Client: What is the target?

Consultant: It is a FliG-like C-ring switch protein from the lateral flagellum of Escherichia coli, possibly just one domain of it. The site spans helical surfaces and neighboring loops.

Client: Here is the target sequence: MRERDEEVLEQLQDEMYDFFILSRQNEEVRRRLLDEVPMEDWAVALKGTEALLRRSIYAVMPKRQVQQLEAITARLGPVPVSRIEQIRREIMGIGP

And here is the starting nanobody: EVQLVESGGGLVQAGGSLRLSCVASGITVEDDSIAWYRQPPGNERDWVATIVLESTYYADSVKGRFTVSRDNAKNTLYLQMNSLEPEDTATYYCWDNDNRIWGQGTLVTVSS

Backbone model:
Amino acid sequence: MRERDEEVLEQLQDEMYDFFILSRQNEEVRRRLLDEVPMEDWAVALKGTEALLRRSIYAVMPKRQVQQLEAITARLGPVPVSRIEQIRREIMGIGP
Amino acid sequence: EVQLVESGGGLVQAGGSLRLSCVASGITVEDDSIAWYRQPPGNERDWVATIVLESTYYADSVKGRFTVSRDNAKNTLYLQMNSLEPEDTATYYCWDNDNRIWGQGTLVTVSS
């Protein structure tokens, strides 16, 4: 069960990374991601991600939003894999 | 392989101080959101403190008494606990939020 969960999250992380890299060249999609995704959802979606992805997302956020994200992340604790999976898929649904 | 190993627990009198260490391997502590949790006997794990990026966050019950710090050269997170109270008695754990890994814990007992 743990091995399967890690494989699913790793596949979703790779998909999120590709999605995010492609989306930052489209200002409308980037603006929607920042406007429509609550910081709580970002905190869940980024659990278990590699630092490269997290830094890329932080780099396009206003400093105040990064501070909000840090504060939420600080208290979040363990989250079920199914919840992480759900949120990541919802984020990737934002776009054309 | 990611591993977190806590140490520094022990028996201490109320009003005393203790410093816990969390030594990490397989990750770089500077990159991750890493937290201290504690589990009092017979209770659930409670959040204590977190370090993420360059910011630190504390539960209200420990604010002003506990300090989290990081030594990047040793890949180690510290929890300095001052003005200890019997209610601080617990097993203390490191949690790496990004790798979703717990350490094995270190027991702190505060006697009155």
């Amino acid at each position: 069960m743990r091995e399967r969960d890690e494989e699913v999250l790793e596949q979703l992380q790779d998909e999120m990374y590709d999605f995010f890299i492609l989306s930052r060249q489209n200002e409308e999609v980037r603006r929607r991601l920042l406007d429509e995704v609550p910081m709580e959802d970002w905190a869940v979606a980024l659990k278990g991600t590699e630092a490269l992805l997290r830094r890329s997302i932080y780099a396009v956020m206003p400093k105040r939003q990064v501070q909000q994200l840090e504060a939420i992340t600080a208290r979040l604790g363990p989250v079920p894999v199914s919840r992480i999976e759900q949120i990541r898929r919802e984020i990737m649904g934002i776009g054309p | 392989e990611v591993q977190l190993v806590e140490s520094g627990g022990g028996l201490v009198q109320a009003g005393g101080s203790l410093r816990l260490s969390c030594v990490a391997s397989g990750i770089t502590v500077e990159d991750d959101s890493i937290a201290w949790y504690r589990q009092p006997p017979g209770n659930e794990r409670d959040w204590v403190a977190t370090i993420v990026l360059e910011s630190t966050y504390y539960a209200d019950s420990v604010k002003g008494r506990f300090t989290v710090s990081r030594d990047n050269a040793k890949n180690t997170l510290y929890l300095q606990m001052n003005s200890l109270e019997p209610e601080d008695t617990a097993t203390y754990y490191c949690w790496d939020n990004d790798n979703r890994i717990w350490g094995q814990g270190t027991l702190v007992t505060v006697s009155s």

Where do they meet?

Consultant: Every structure and outcome here is computed, and none rests on a binding measurement. Numbering runs sequentially along each chain, without an antibody scheme. The binder's CDR1 faces the target's Ala51, Arg54 and Arg55, CDR2 lies along the helix bearing Glu70 and Ala74, and CDR3 reaches the loops at Lys47, Gly48 and Pro78.

Client: What does the substitution Asp98→Gln do? This CDR3 aspartate has a backbone hydrogen bond with the target's Gly48 and a salt bridge with its Arg54.

Consultant: Predicted binding is about the same, so the starting design remains the baseline. Glutamine rests against Arg54 without either bond, which suggests that the charge is dispensable here.

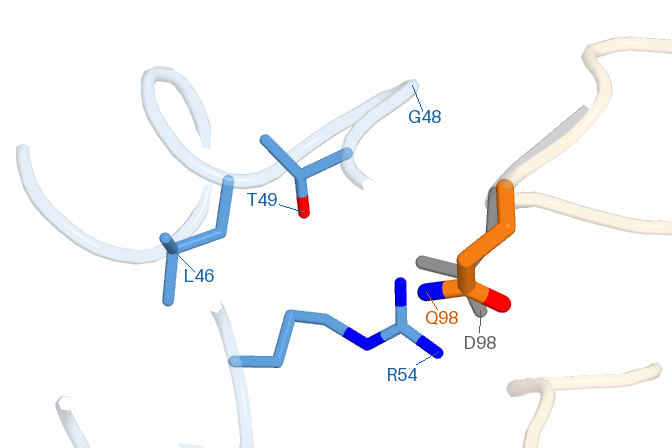
Asp98→Gln near the target's Gly48 and Arg54, with the old side chain gray, the new one orange and target residues blue. The close-ups each come from a single predicted structure, whose polar contacts are dashed; some don't hold up in repeat predictions, and the text doesn't count them.

Client: And Ser33→Ile + Leu53→Phe? In CDR1, Ser33 only grazes the target's Thr73, while Leu53 in CDR2 lies against its Tyr58 and Glu70.

Consultant: Predicted binding is stronger, and this becomes the baseline. Ile33 packs against the target's Arg54 and Thr73, and Phe53 against Ala51, Arg55 and Tyr58. Added nonpolar contact may outweigh the salt bridges lost by the binder's Asp31 and Asp32, but this trial cannot divide the credit.

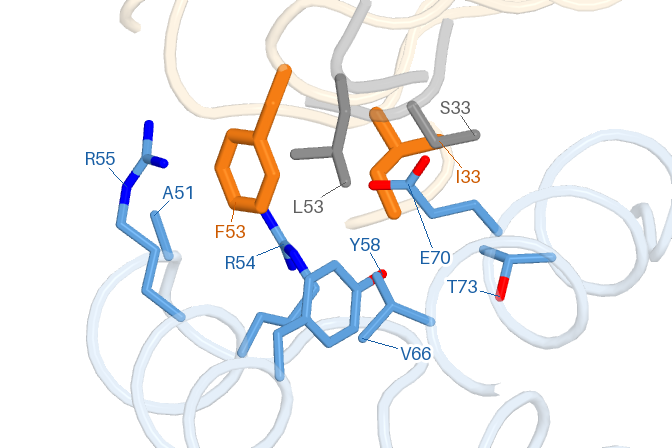
Ser33→Ile + Leu53→Phe among the target's Ala51, Arg54, Arg55, Tyr58 and Thr73.

Client: Trp95 in CDR3 sits against the target's Pro78. What about Trp95→Phe?

Consultant: There is no real change in predicted binding, and the baseline keeps tryptophan. Phenylalanine also meets Pro78, so a smaller aromatic ring seems sufficient.

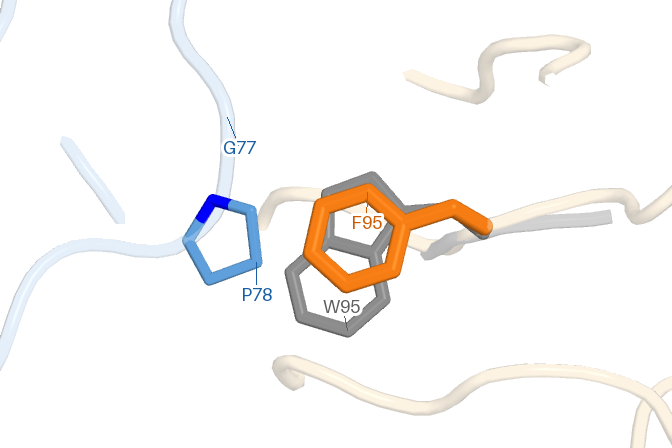
Trp95→Phe beside the target's Gly77 and Pro78.

Client: How does Asp31→Leu + Asp98→Tyr fare? Asp31 in CDR1 touches the target's Ala51 and hydrogen-bonds through its backbone to Arg54. Asp98 now touches Gly48 and pairs with Arg54.

Consultant: Predicted binding is much weaker, and both are dropped. No reliable pose emerges, so contacts cannot explain it. Replacing acids with bulky groups may suit this arginine-rich patch poorly.

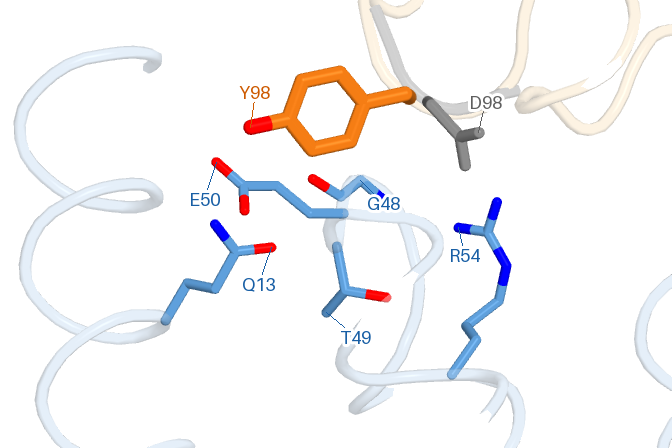
Asp98→Tyr near the target's Gly48, Glu50 and Arg54, with the variant laid onto the earlier design's pose.

Client: Ser55 in CDR2 hydrogen-bonds to the target's Glu70. What happens with Ser55→Val?

Consultant: It gives weaker predicted binding, so serine stays. Valine hardly reaches Glu70, and a purely nonpolar side chain is probably a poor neighbor for that carboxylate.

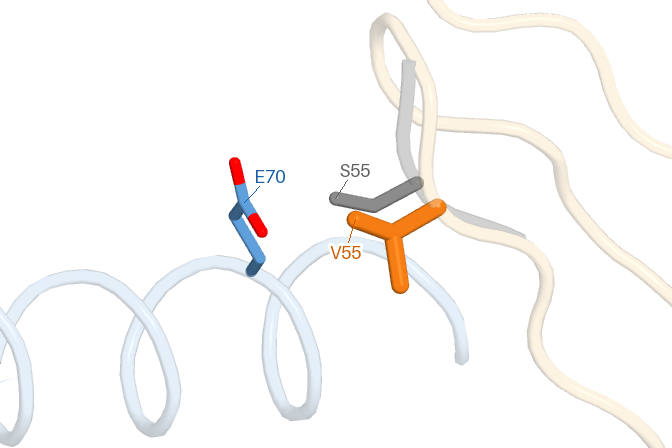
Ser55→Val beside the target's Glu70.

Client: What about Phe53→Leu + Ser55→Thr? The ring covers the target's Ala51, Arg55 and Tyr58, and the serine bonds to Glu70.

Consultant: Predicted binding holds level, and the baseline stands. Both new residues make only glancing contact, but the binder's Asp31 regains its salt bridge with the target's Arg55, and Tyr37 and Asn97 gain hydrogen bonds to the target's backbone. These may compensate, and threonine at least stays polar.

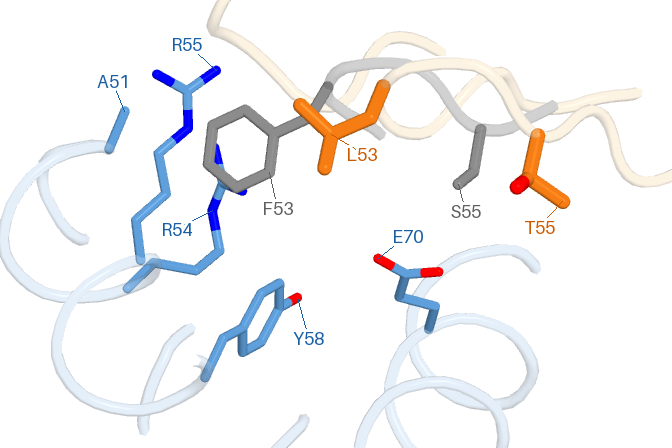
Phe53→Leu + Ser55→Thr near the target's Arg55, Tyr58 and Glu70.

Client: And Ile33→Asn + Thr50→Phe? Ile33 leans on the target's Arg54 and Thr73. Thr50, in CDR2, touches Ala74 and hydrogen-bonds to its backbone.

Consultant: The pair makes predicted binding far weaker and is discarded. With no dependable pose, the cause is uncertain: asparagine could give up useful packing, or phenylalanine could crowd the helix.

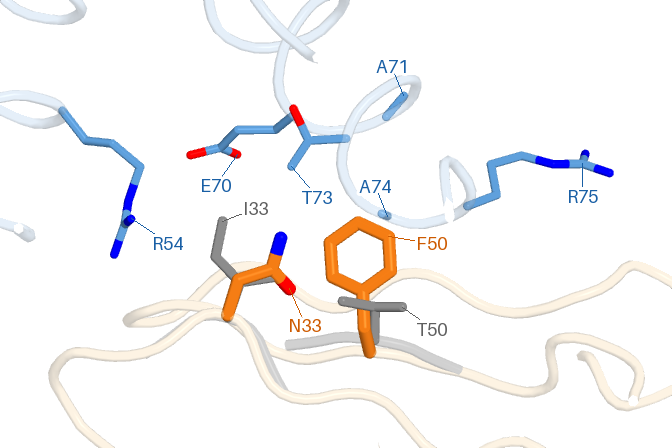
Ile33→Asn + Thr50→Phe near the target's Arg54, Thr73 and Ala74, with the variant laid onto the earlier design's pose.

Client: Arg100 in CDR3 forms a salt bridge with the target's Glu6. What does Arg100→Glu do?

Consultant: Predicted binding is much stronger, making this the new baseline. Glu100 forms a salt bridge with the target's Lys47, packs against Lys47 and Pro78, and hydrogen-bonds to the backbone of Val79. An acid probably suits this spot because it can accept bonds from both a lysine and a backbone amide. Elsewhere, the binder's Glu54 pairs with the target's Arg55, Trp95 reaches Gly77, and Asn97 adds a backbone hydrogen bond to Lys47.

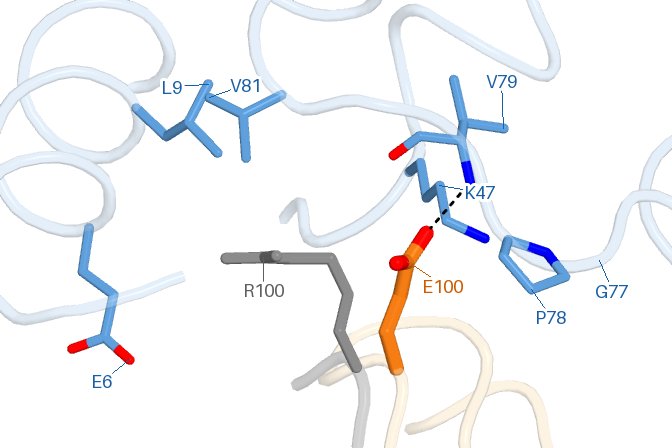
Arg100→Glu among the target's Glu6, Lys47, Pro78 and Val79.

Client: What about Ser55→Leu + Asp98→Gly? The serine bonds to the target's Glu70, and the aspartate to its Gly48 backbone and Arg54.

Consultant: Much weaker binding is predicted, so neither is kept. Leucine merely brushes Glu70 and glycine Gly48, while the binder's Ile33 and Glu54 lose their contacts with the target's Arg54 and Arg55, respectively. Removing polar partners from both spots is a plausible cause.

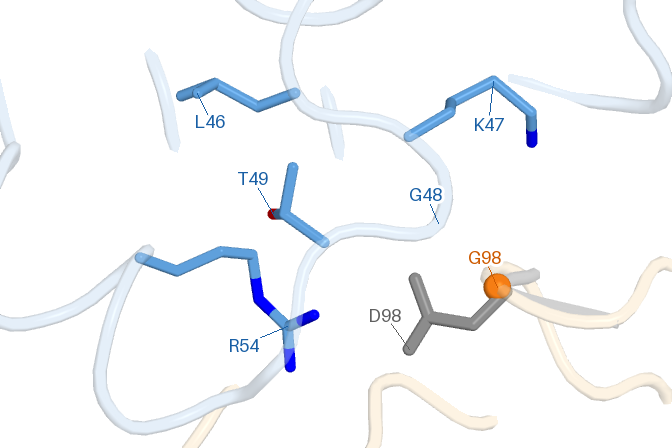
Asp98→Gly near the target's Gly48 and Arg54.

Client: And Asp31→Ile + Thr50→Gln? Asp31 meets the target's Ala51 and Arg54, and Thr50 bonds to its Ala74 backbone.

Consultant: Predicted binding is far weaker, and the baseline is unchanged. No trustworthy pose shows why. Glutamine may be too long for threonine's place, but the loss of Asp31 could equally be responsible.

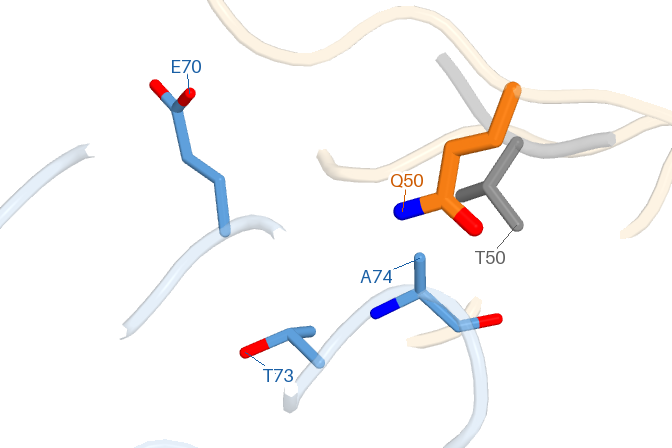
Thr50→Gln near the target's Glu70, Thr73 and Ala74.

Client: How about Asn97→Pro + Glu100→Arg? Asn97 in CDR3 hydrogen-bonds to the target's Lys47, and Glu100 engages Lys47, Pro78 and Val79.

Consultant: These are set aside, with much weaker predicted binding and no convincing pose. Restoring arginine undoes the earlier gain, which could be explanation enough. Proline also lacks asparagine's side-chain amide and constrains the loop, but its share is unknown.

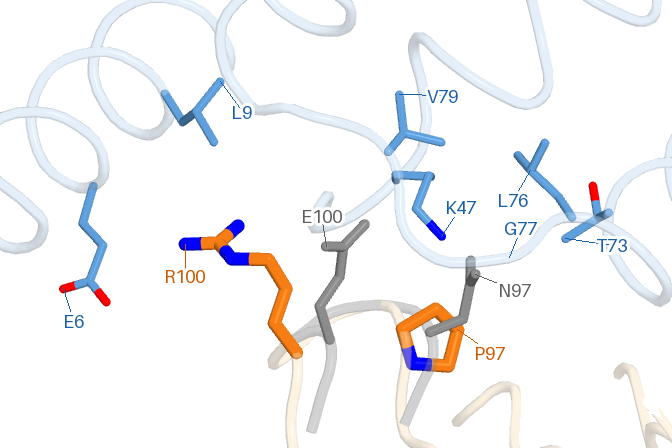
Asn97→Pro + Glu100→Arg near the target's Glu6, Lys47 and Val79.

Client: Thr28 in CDR1 has no lasting contact with the target. What does Thr28→Asn do?

Consultant: It leaves predicted binding essentially unchanged, and threonine stays. Asparagine makes no lasting contact either, so the position appears to lie outside the interface.

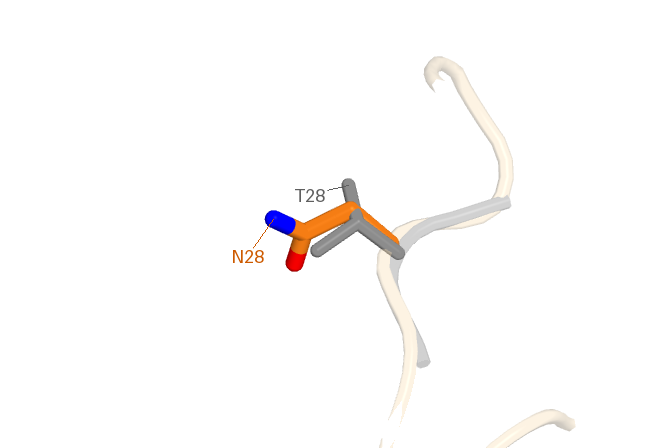
Thr28→Asn, with no target residue near enough to be drawn.

Client: What about Phe53→Leu alone? The ring now touches the target's Ala51, Arg54, Arg55 and Tyr58.

Consultant: Predicted binding is similar, and the baseline retains phenylalanine. Leucine still packs against Arg55 and Tyr58. The binder's Val52 gains contact with Ala74, while its Glu54 loses the salt bridge. Either hydrophobic residue seems adequate, which hints that Ile33 mattered more in the earlier pair, though it is never introduced alone.

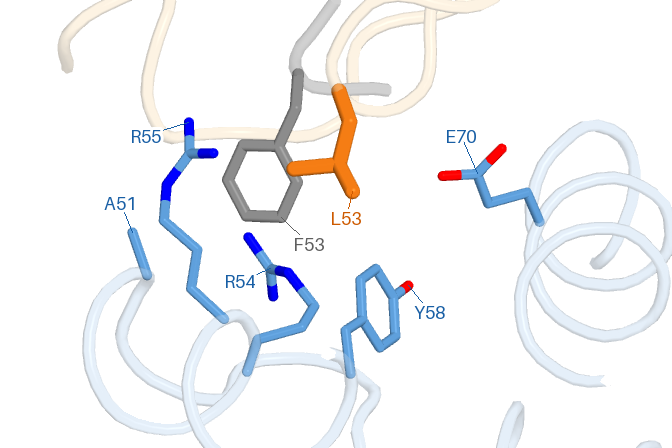
Phe53→Leu near the target's Ala51, Arg55 and Tyr58.

Client: And Tyr57→Phe + Glu100→Val? Tyr57 in CDR2 lies over the target's Glu70, Ala71 and Ala74 and hydrogen-bonds to Glu70. Glu100 bonds to Lys47 and Val79.

Consultant: The result is far weaker predicted binding, and both are rejected. Phe57 keeps the packing without the hydrogen bond. Val100 makes no steady contact, and the binder's Asn97 and Asp98 lose hydrogen bonds too. Losing the glutamate probably matters most, although the missing hydroxyl may contribute.

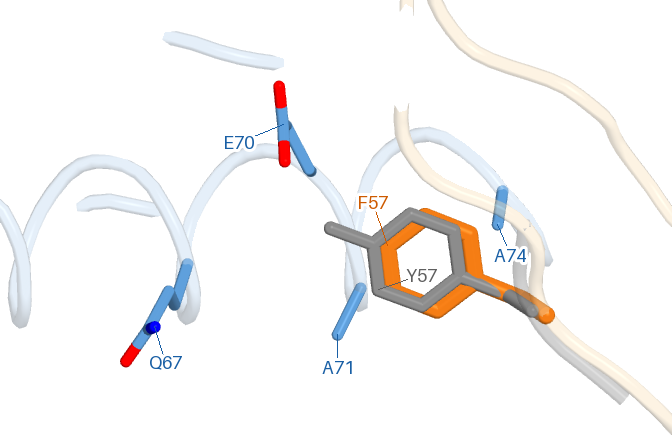
Tyr57→Phe against the target's Glu70, Ala71 and Ala74.

Client: What happens with Ser55→Lys + Tyr57→Trp? Both current residues hydrogen-bond to the target's Glu70, and the tyrosine also covers Ala71 and Ala74.

Consultant: Predicted binding stays about where it is, as does the baseline. Lys55 forms a salt bridge with Glu70, and Trp57 extends the packing to the target's Gln67. These may just offset the lost hydrogen bonds and the contact that the binder's Val52 loses with Glu70.

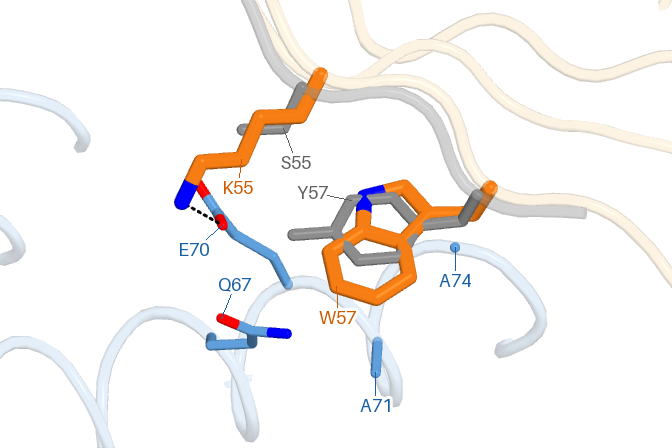
Ser55→Lys + Tyr57→Trp along the target's Gln67, Glu70, Ala71 and Ala74.

Client: How does Asp98→Ile + Glu100→Pro fare? The aspartate bonds to the target's Gly48 and Arg54, and the glutamate to its Lys47 and Val79.

Consultant: Predicted binding becomes much weaker, so both acids stay. Ile98 only packs against Gly48, and Pro100 has no stable contact. CDR3 loses much of its polar attachment, a likely cause, though the two effects cannot be separated.

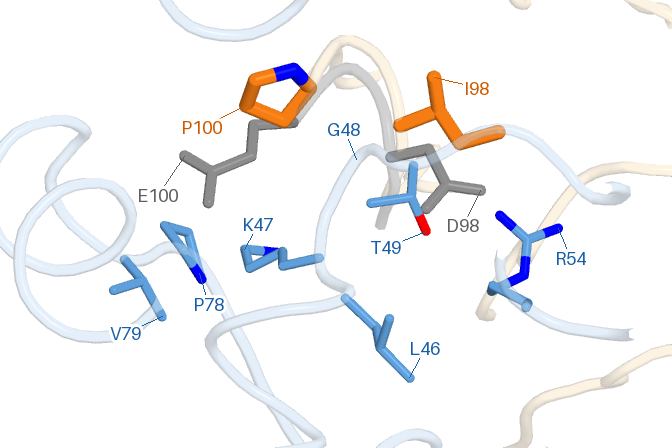
Asp98→Ile + Glu100→Pro near the target's Lys47, Gly48, Arg54 and Val79.

Client: And Thr50→Phe + Tyr57→Trp? Thr50 bonds to the target's Ala74 backbone, and Tyr57 spans Glu70, Ala71 and Ala74.

Consultant: Far weaker binding is predicted, with no credible pose, and the pair is dropped. Since Trp57 is tolerated alongside Lys55, suspicion falls on Phe50. Every variant enlarging Thr50 fares poorly, suggesting limited room, but each carries another substitution.

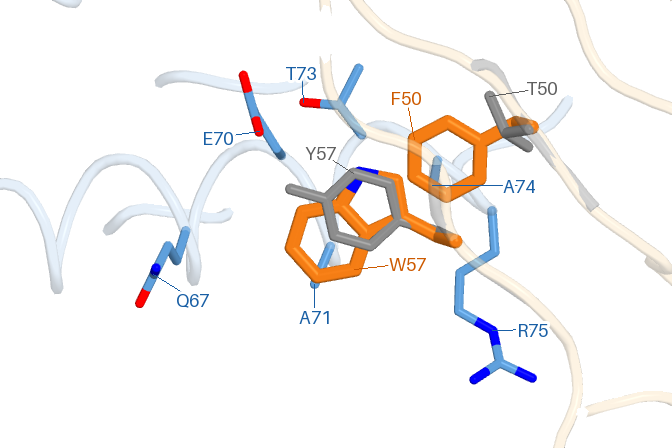
Thr50→Phe + Tyr57→Trp near the target's Glu70 and Ala74, with the variant laid onto the earlier design's pose.

Client: What about Asp98→Glu? The aspartate hydrogen-bonds to the target's Gly48 backbone and pairs with Arg54.

Consultant: Predicted binding is comparable, and aspartate is retained. Glutamate keeps the salt bridge and touches Gly48 without the hydrogen bond, while the binder's Ile33 loses contact with Arg54. As with glutamine, a longer polar side chain seems acceptable.

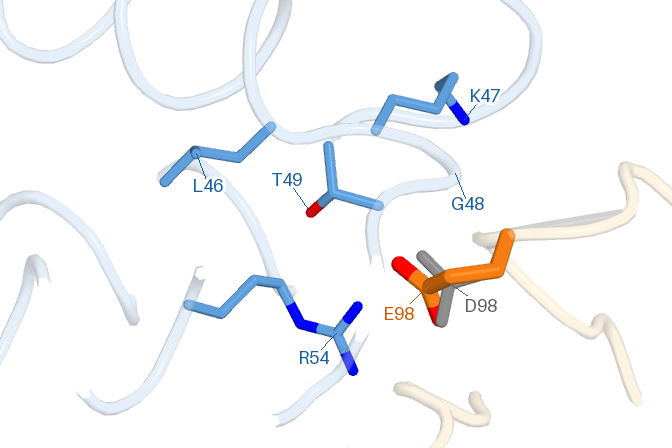
Asp98→Glu near the target's Gly48 and Arg54.

Client: Which design is best overall?

Consultant: The one carrying Ser33→Ile + Leu53→Phe + Arg100→Glu. Its predicted binding is much stronger than the starting design's, and confidence in its modelled interface is moderate.

Its sequence is: EVQLVESGGGLVQAGGSLRLSCVASGITVEDDIIAWYRQPPGNERDWVATIVFESTYYADSVKGRFTVSRDNAKNTLYLQMNSLEPEDTATYYCWDNDNEIWGQGTLVTVSS

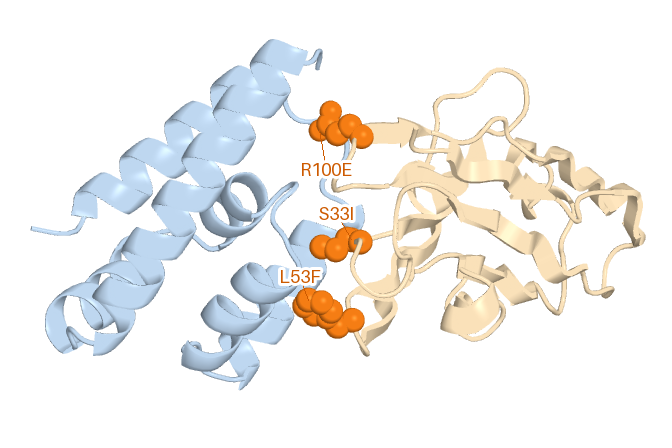
The final complex, with the target pale blue, the binder pale orange and side chains that differ from the start as orange spheres.

Client: So what does this target want from a binder?

Consultant: Most clearly, the predictions favor glutamate at binder position 100, facing the target's Lys47 and Val79 backbone. Nearby, they favor a polar residue at 98 and an aromatic ring at 95 against Pro78, with Asn97 retained beside Lys47.

Along the helices, they favor hydrophobic packing from Ile33 and from phenylalanine or leucine at 53. The target's Glu70 suits a polar or positive residue at binder position 55, with an aromatic at 57. The binder's Thr50 and framework Trp47 hold the target's Ala74 backbone.

The predictions argue against giving up Glu100 or putting a nonpolar side chain at 55. Less certainly, because the evidence comes from paired substitutions, they disfavor enlarging Thr50 or replacing Asp31 or Asp98 with hydrophobic residues.